# Exploring a minibinder against a TIGR04076 family protein

The target was a bacterial TIGR04076 family protein.

Target sequence: MATDPGIGYRIIAVVTGVKGECSAGHKTGDRFDISCYDCGGLCGFFYHDMFPNLMTFQFGGDLPWWDGNTITVQCPDMDNQVTIRLEREMRT

Starting minibinder sequence: GYEYDDDAKNALLIVVEPDPDNPYRYILAFYKKDEDGNWVRGPGAAIRSAYSQEAVALMVRELMTYAIEKAGYDVDVVVKEEDGRILIFFFFN

Folding the sequences together gives this model.
Amino acid sequence: MATDPGIGYRIIAVVTGVKGECSAGHKTGDRFDISCYDCGGLCGFFYHDMFPNLMTFQFGGDLPWWDGNTITVQCPDMDNQVTIRLEREMRT
Amino acid sequence: GYEYDDDAKNALLIVVEPDPDNPYRYILAFYKKDEDGNWVRGPGAAIRSAYSQEAVALMVRELMTYAIEKAGYDVDVVVKEEDGRILIFFFFN
């Protein structure tokens, strides 16, 4: 079972939308910790697809279209698209 | 002054460092430019395993290029070797 090594930013994920019905069972309002070490229960296909964003976000990188310490990413399943909001924060 | 998000729009640096205690392990550190043009390292570092440092660097370039192009943006990638490290610069237009 994965554990949190306490490295980089802490990241909280919230499912903000589901277009159709997610095969992995994600529902709007689901909230969980996520990191490069622990998918937090996120669908494996979605986690894999977004991993470059997650890695950059966790370890203090920025992309020009991001909104500071809050980003939105979407599942590549166009029919049942899950949208999540990620917020990163310094660990206390 | 100019908006602080100019650094986030202009450049990202990812540095691939070998792990001296494990020949198949590499450390990825992420940097962004501040307002003065200096590279500022983010907290922590990612870990990647591969048969070579060059394989990790290629993998990083491919993953980040995929994420950037999928978002609908363009990027210029510059790779440099320095003091046993591979520096991967992503310049946004």

All structures and binding effects described here were computed rather than measured, and only experiments could confirm them.

## 1. P43K/Y73F

With P43K/Y73F, predicted affinity fell sharply. In the starting binder, two loop residues touched the target: Pro43 rested against Gly8 and Tyr9, and Tyr73 against Trp65. The mutant could not be placed reliably on the target, so its contacts offered no explanation. Losing either the rigid proline or the tyrosine hydroxyl might have been responsible. The starting design remained the parent sequence.

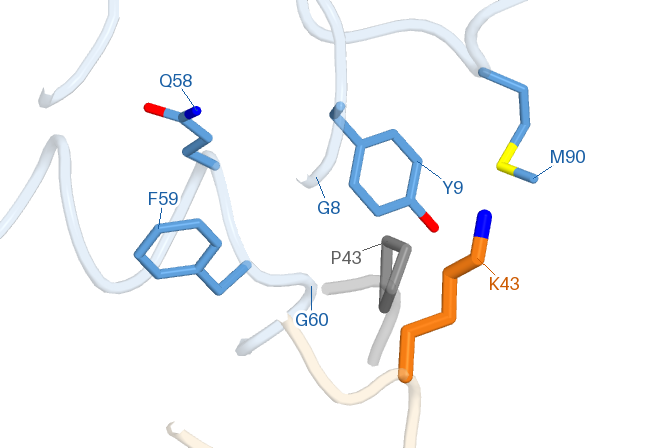
P43K near target Gly8, Tyr9 and Phe59, with the old side chain in gray, the new one in orange and target residues in blue. Here and below, any dashes link polar atoms that lie close in one sampled model; the discussion ignores those that don't recur across predictions.

## 2. K9I/A45R/K70R

K9I/A45R/K70R was predicted to be neutral and was not kept. On the binder's helix, Arg70 preserved lysine's salt bridge to target Asp49, while also reaching Pro76 and hydrogen bonding to the Gln74 backbone. In the binder's loops, Ile9 lost a glancing contact with target Pro64, and position 45 stayed at the margin of the interface.

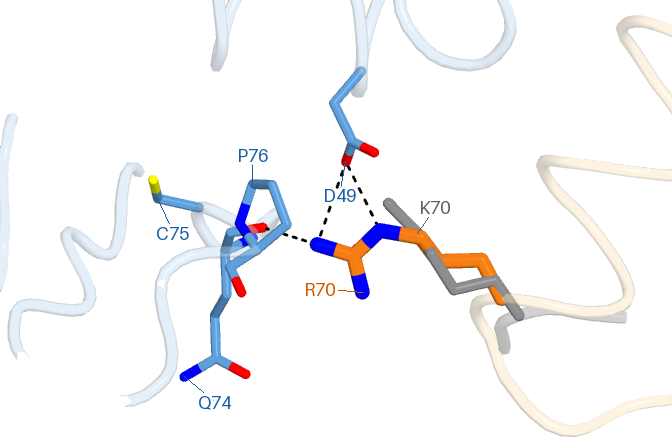
K70R beside target Asp49, Gln74 and Pro76.

## 3. L63D

L63D gave a better predicted binder and became the parent sequence. This helix position lay against target Pro52 both before and after, while binder Ala67 slipped away from that proline. The contacts did not explain the gain, although a polar side chain may suit a partly exposed site better than leucine.

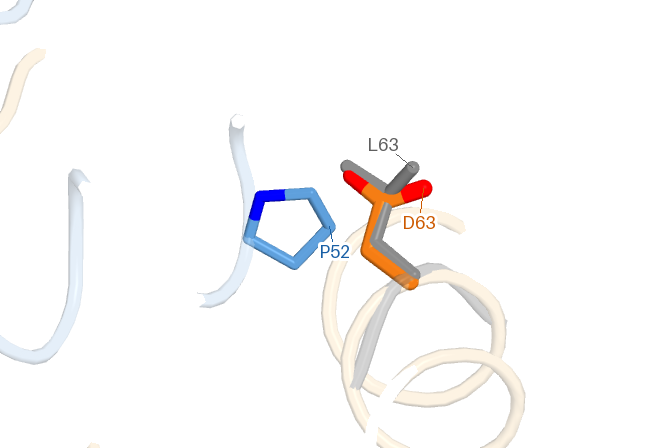
L63D on the binder next to target Pro52.

## 4. A46V/F92A

The A46V/F92A mutant underperformed in silico and was dropped. Binder strand residue Phe92 had covered target Leu63 and Pro64, whereas Ala92 touched Pro64 and Trp65. On another strand, Val46 kept alanine's contacts with target Met55 and Phe59. Elsewhere, binder Leu28 lost Met55, while Met64 and Ile68 gained target Thr56 and Leu63, respectively. Removing a large ring from a hydrophobic patch was a plausible cause, but neither substitution was tested alone.

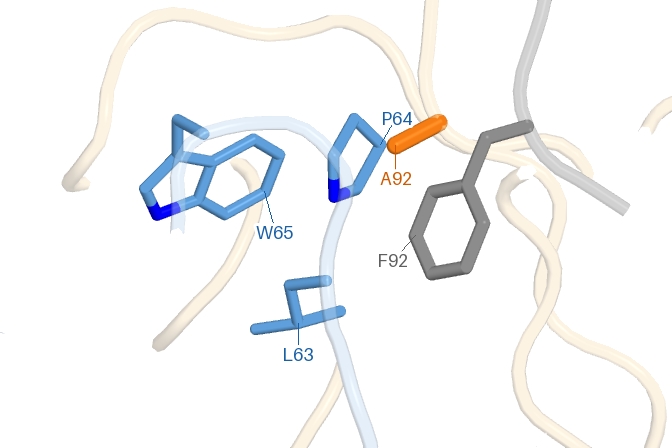
F92A against target Leu63, Pro64 and Trp65.

## 5. A67I/K80V

Predicted affinity rose with A67I/K80V, and both substitutions were carried forward. Helix residue Ala67 had only grazed the target, but isoleucine packed against Pro52 and Asn53, and binder Met64 gained contact with target Thr56. The larger side chain probably filled spare space. Strand position 80 made no lasting target contact, though an indirect contribution remained possible.

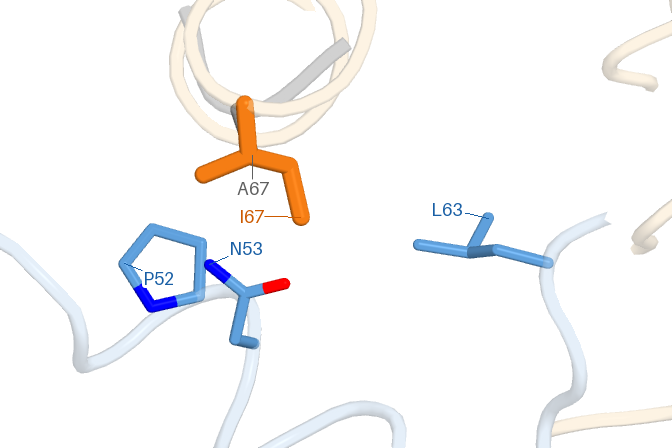
A67I with target Pro52, Asn53 and Leu63.

## 6. A45L/D63Q

A45L/D63Q left predicted affinity about where it was, so the parent sequence stood. Binder Leu45 only brushed target Ile7 and Phe59, as alanine had, and binder Leu12 lost contact with Thr56. Gln63 still lay against target Pro52, suggesting that polarity mattered more there than negative charge.

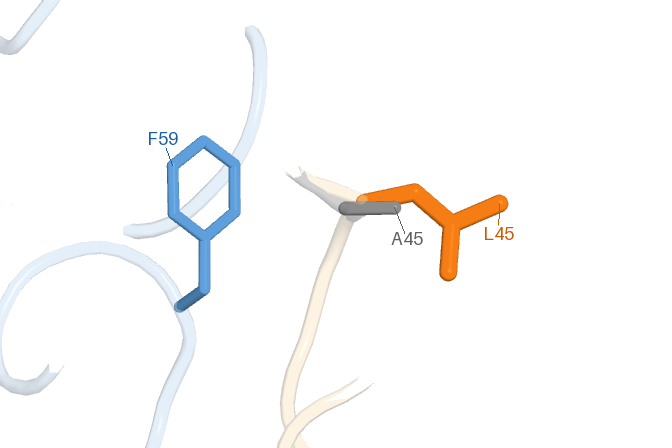
A45L near target Phe59.

## 7. K70R

On its own, K70R was predicted to be neutral and was not adopted. Arginine again kept the salt bridge to target Asp49 and added contacts with Pro76 and the Gln74 backbone. Lysine apparently already supplied what was useful here, a positive charge near the aspartate.

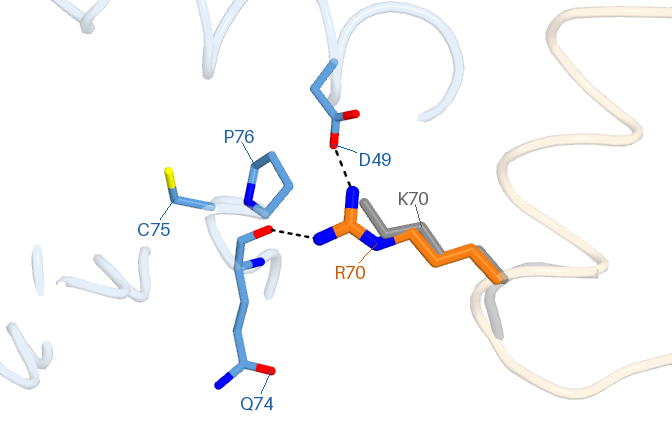
K70R with target Asp49 and the stretch from Gln74 to Pro76.

## 8. K32G/I67V

K32G/I67V was a much poorer predicted binder and was discarded. Glycine erased the packing and salt bridge between binder Lys32 and target Asp62, and its flexibility may also have loosened the strand. Val67 still reached target Pro52 and Asn53, although binder Tyr66 stopped packing against Asp49. The contacts pointed toward position 32, without excluding a cost from shortening Ile67.

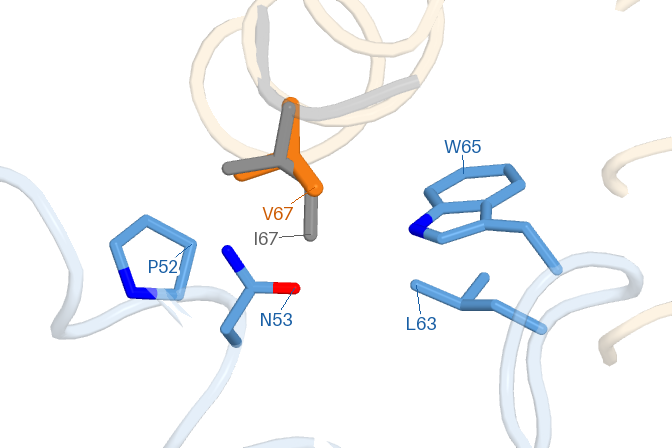
I67V among target Pro52, Asn53, Leu63 and Trp65.

## 9. A29S/A45T/I47P

The triple mutant A29S/A45T/I47P outperformed the parent sequence in silico and replaced it. Binder strand residue Ile47 had scarcely met target Tyr37, whereas proline settled against it. Proline rings often pair well with aromatic side chains, making this a reasonable explanation, though it was not isolated. Binder Ser29 had no consistent target contact, and Thr45 only skimmed Ile7 and Phe59.

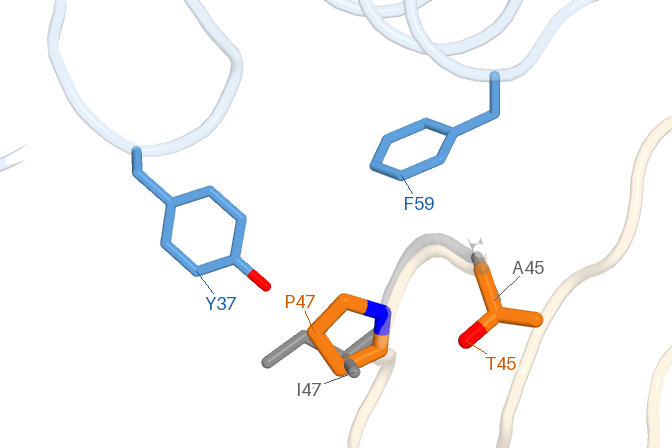
A45T and I47P near target Tyr37 and Phe59.

## 10. N10H

N10H made little difference to predicted affinity and was set aside. Asparagine and histidine at this binder loop position both leaned on target Pro64, so the ring found no new partner. Binder Met64 lost its contact with target Thr56 at no evident net cost.

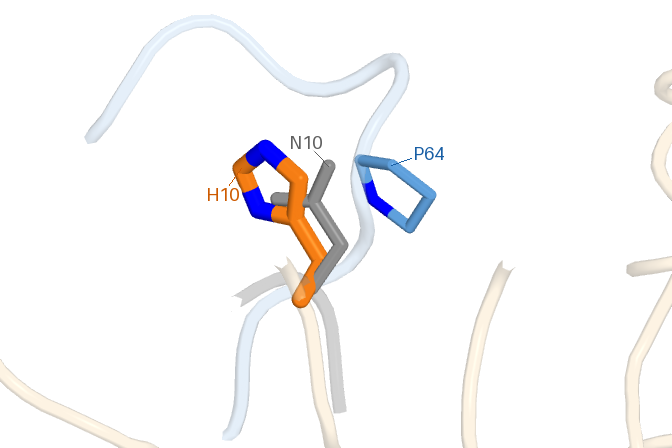
N10H beside target Pro64.

## 11. F30M/K32S/Y66F

F30M/K32S/Y66F was predicted to be deleterious and was rejected. On the binder's strand, Met30 touched the same target residues as phenylalanine (Met55, Thr56 and Phe59), but with a more flexible side chain. Ser32 hydrogen bonded to the backbone of target Gly60 and Asp62 but lacked lysine's charge. On the helix, Phe66 lost tyrosine's hydrogen bond to target Asp49 and most of its packing. Binder Leu12 and Pro47 also lost their contacts, and any of the three substitutions could have contributed.

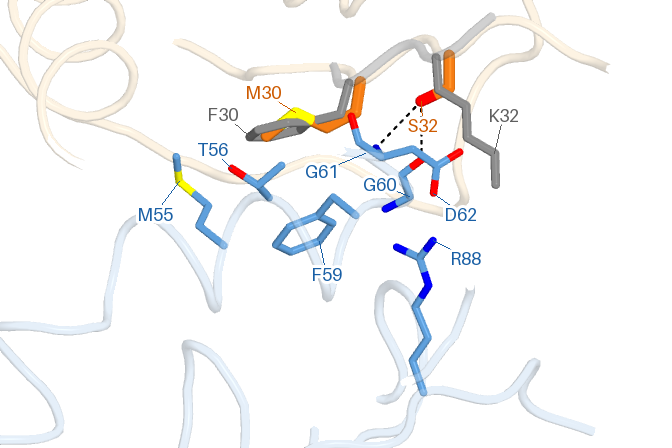
F30M and K32S with target Met55, Thr56, Phe59, Gly60, Asp62 and Arg88.

## 12. K70R

Repeated in the newer parent sequence, K70R again left predicted affinity essentially unchanged. This time arginine formed only the salt bridge to target Asp49, simply matching lysine, which was retained.

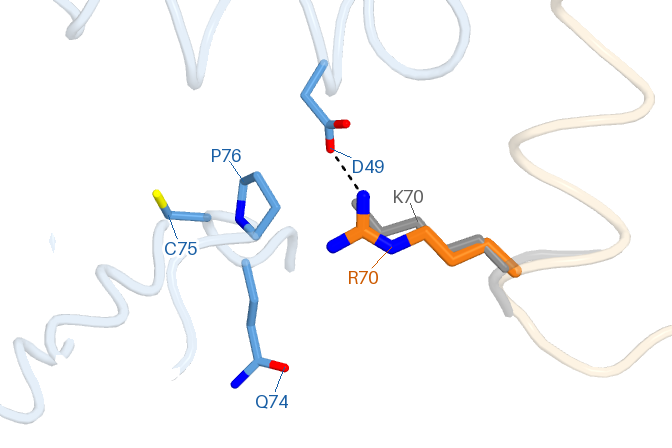
K70R near target Asp49, Gln74, Cys75 and Pro76.

## 13. Y66R

The Y66R mutant performed on a par with the parent sequence in silico and was not carried forward. Tyrosine had packed against target Asp49 and hydrogen bonded to it, while arginine formed a salt bridge and a hydrogen bond to its backbone. These appeared to be comparable ways of engaging the same acidic residue.

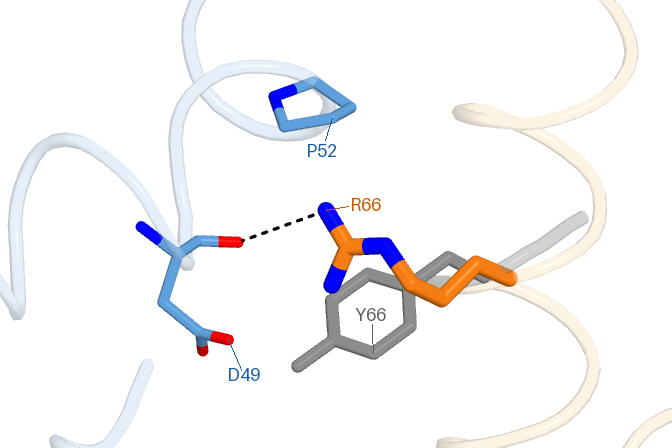
Y66R beside target Asp49 and Pro52.

## 14. P23E/R41K/K70R

Predicted affinity held steady with P23E/R41K/K70R, and the parent sequence stayed. Binder loop position 23 and strand position 41 had no stable target contacts before or after. Arg70 reached target Gln74 and Pro76 as well as Asp49, once more without apparent benefit.

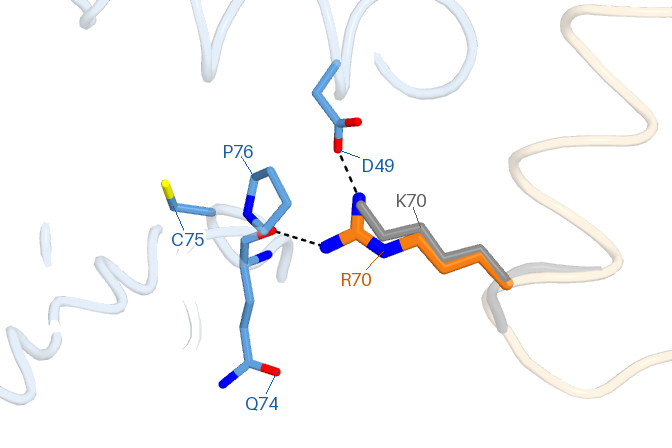
K70R alongside target Asp49, Gln74 and Pro76.

## 15. P43I/G44R

P43I/G44R was predicted to be strongly deleterious and was abandoned. In the binder's loop, Ile43 kept target Gly8 and Tyr9 and added packing and a backbone hydrogen bond with Phe59, while Arg44 made only faint contact. Binder Thr45 gained packing on Phe59, and Ala46 a backbone hydrogen bond with Tyr37.

However, Ala46 came away from target Met55 and Phe59, and binder Lys32 stopped packing against Asp62. Proline and glycine have unusual backbone preferences, so replacing both may have reshaped the loop at the expense of neighboring contacts.

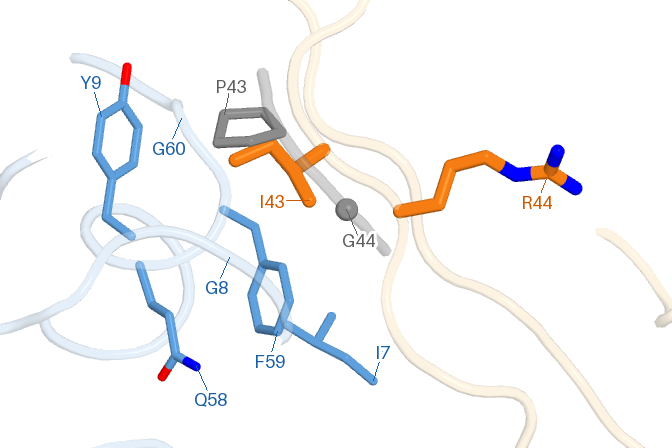
P43I and G44R near target Ile7, Gly8, Tyr9 and Phe59.

## 16. N10H/D36N

N10H/D36N was neither a better nor a poorer predicted binder, and it was not kept. Binder His10 again matched asparagine's contact with target Pro64. Loop position 36 did not steadily engage the target with or without its negative charge.

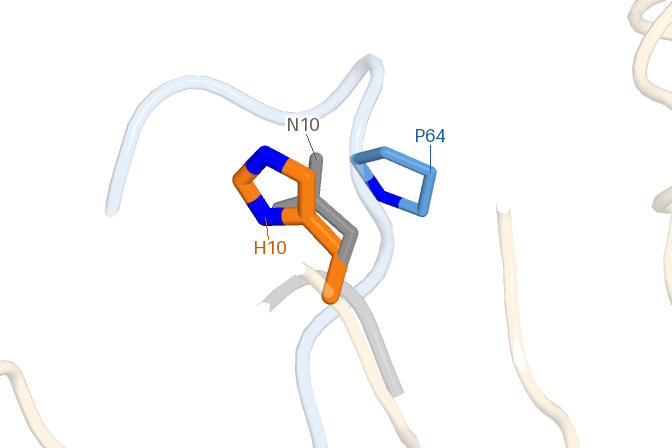
N10H next to target Pro64.

## 17. N10H/A46L

N10H/A46L was predicted to be neutral, leaving the parent sequence in place. Binder His10 stayed against target Pro64, and Leu46 reached Cys36 in addition to Met55 and Phe59. Binder Leu28 lost Met55, as it had in the Val46 mutant, so extra bulk at position 46 may have traded one contact for another.

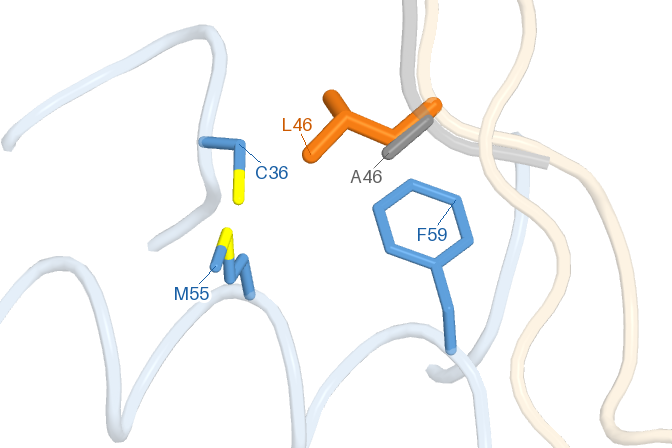
A46L among target Cys36, Met55 and Phe59.

## What this target wants from a binder

The best design came from mutant 9 and carried A29S/A45T/I47P/L63D/A67I/K80V. It was a far better predicted binder than the starting design, with a confidently modelled interface.

Final sequence: GYEYDDDAKNALLIVVEPDPDNPYRYILSFYKKDEDGNWVRGPGTAPRSAYSQEAVALMVREDMTYIIEKAGYDVDVVVVEEDGRILIFFFFN

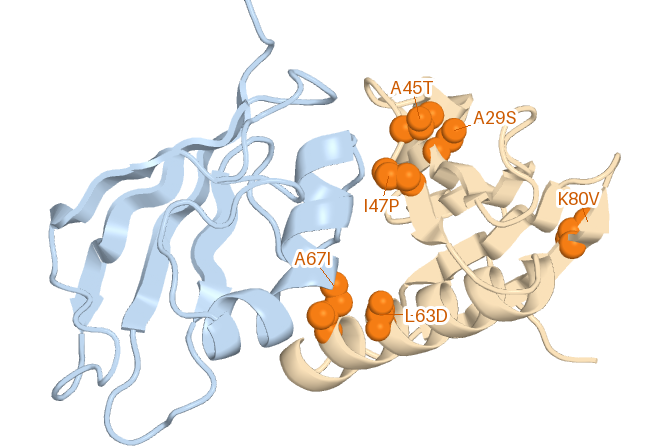
The final complex, with the target in pale blue, the binder in pale orange and side chains that differ from the start as orange spheres.

The predictions favored broad hydrophobic coverage. Binder Leu12, Leu28, Phe30, Ala46 and Met64 covered the target's helical patch of Met55, Thr56 and Phe59, while Ile68, Ala71, Tyr73 and Phe92 met its loop at Leu63, Pro64 and Trp65. Near target Pro52, they favored a polar residue at binder position 63, where aspartate gave the only gain traced to a single substitution. The other gains came in mutants that placed a branched Ile67 against target Pro52 and Asn53, or Pro47 against Tyr37.

Around this core, the favored designs kept Lys32 near target Asp62 and met Asp49 with a positive residue at position 70 and a hydrogen bond donor, tyrosine or arginine, at 66. Larger side chains at binder positions 10, 46 and 70 brought no predicted benefit.

The predictions argued against replacing the Pro43–Gly44 pair, shortening Lys32, removing the rings of Phe30 or Phe92, or stripping the hydroxyl from Tyr66, although each of these warnings came from a mutant with several substitutions.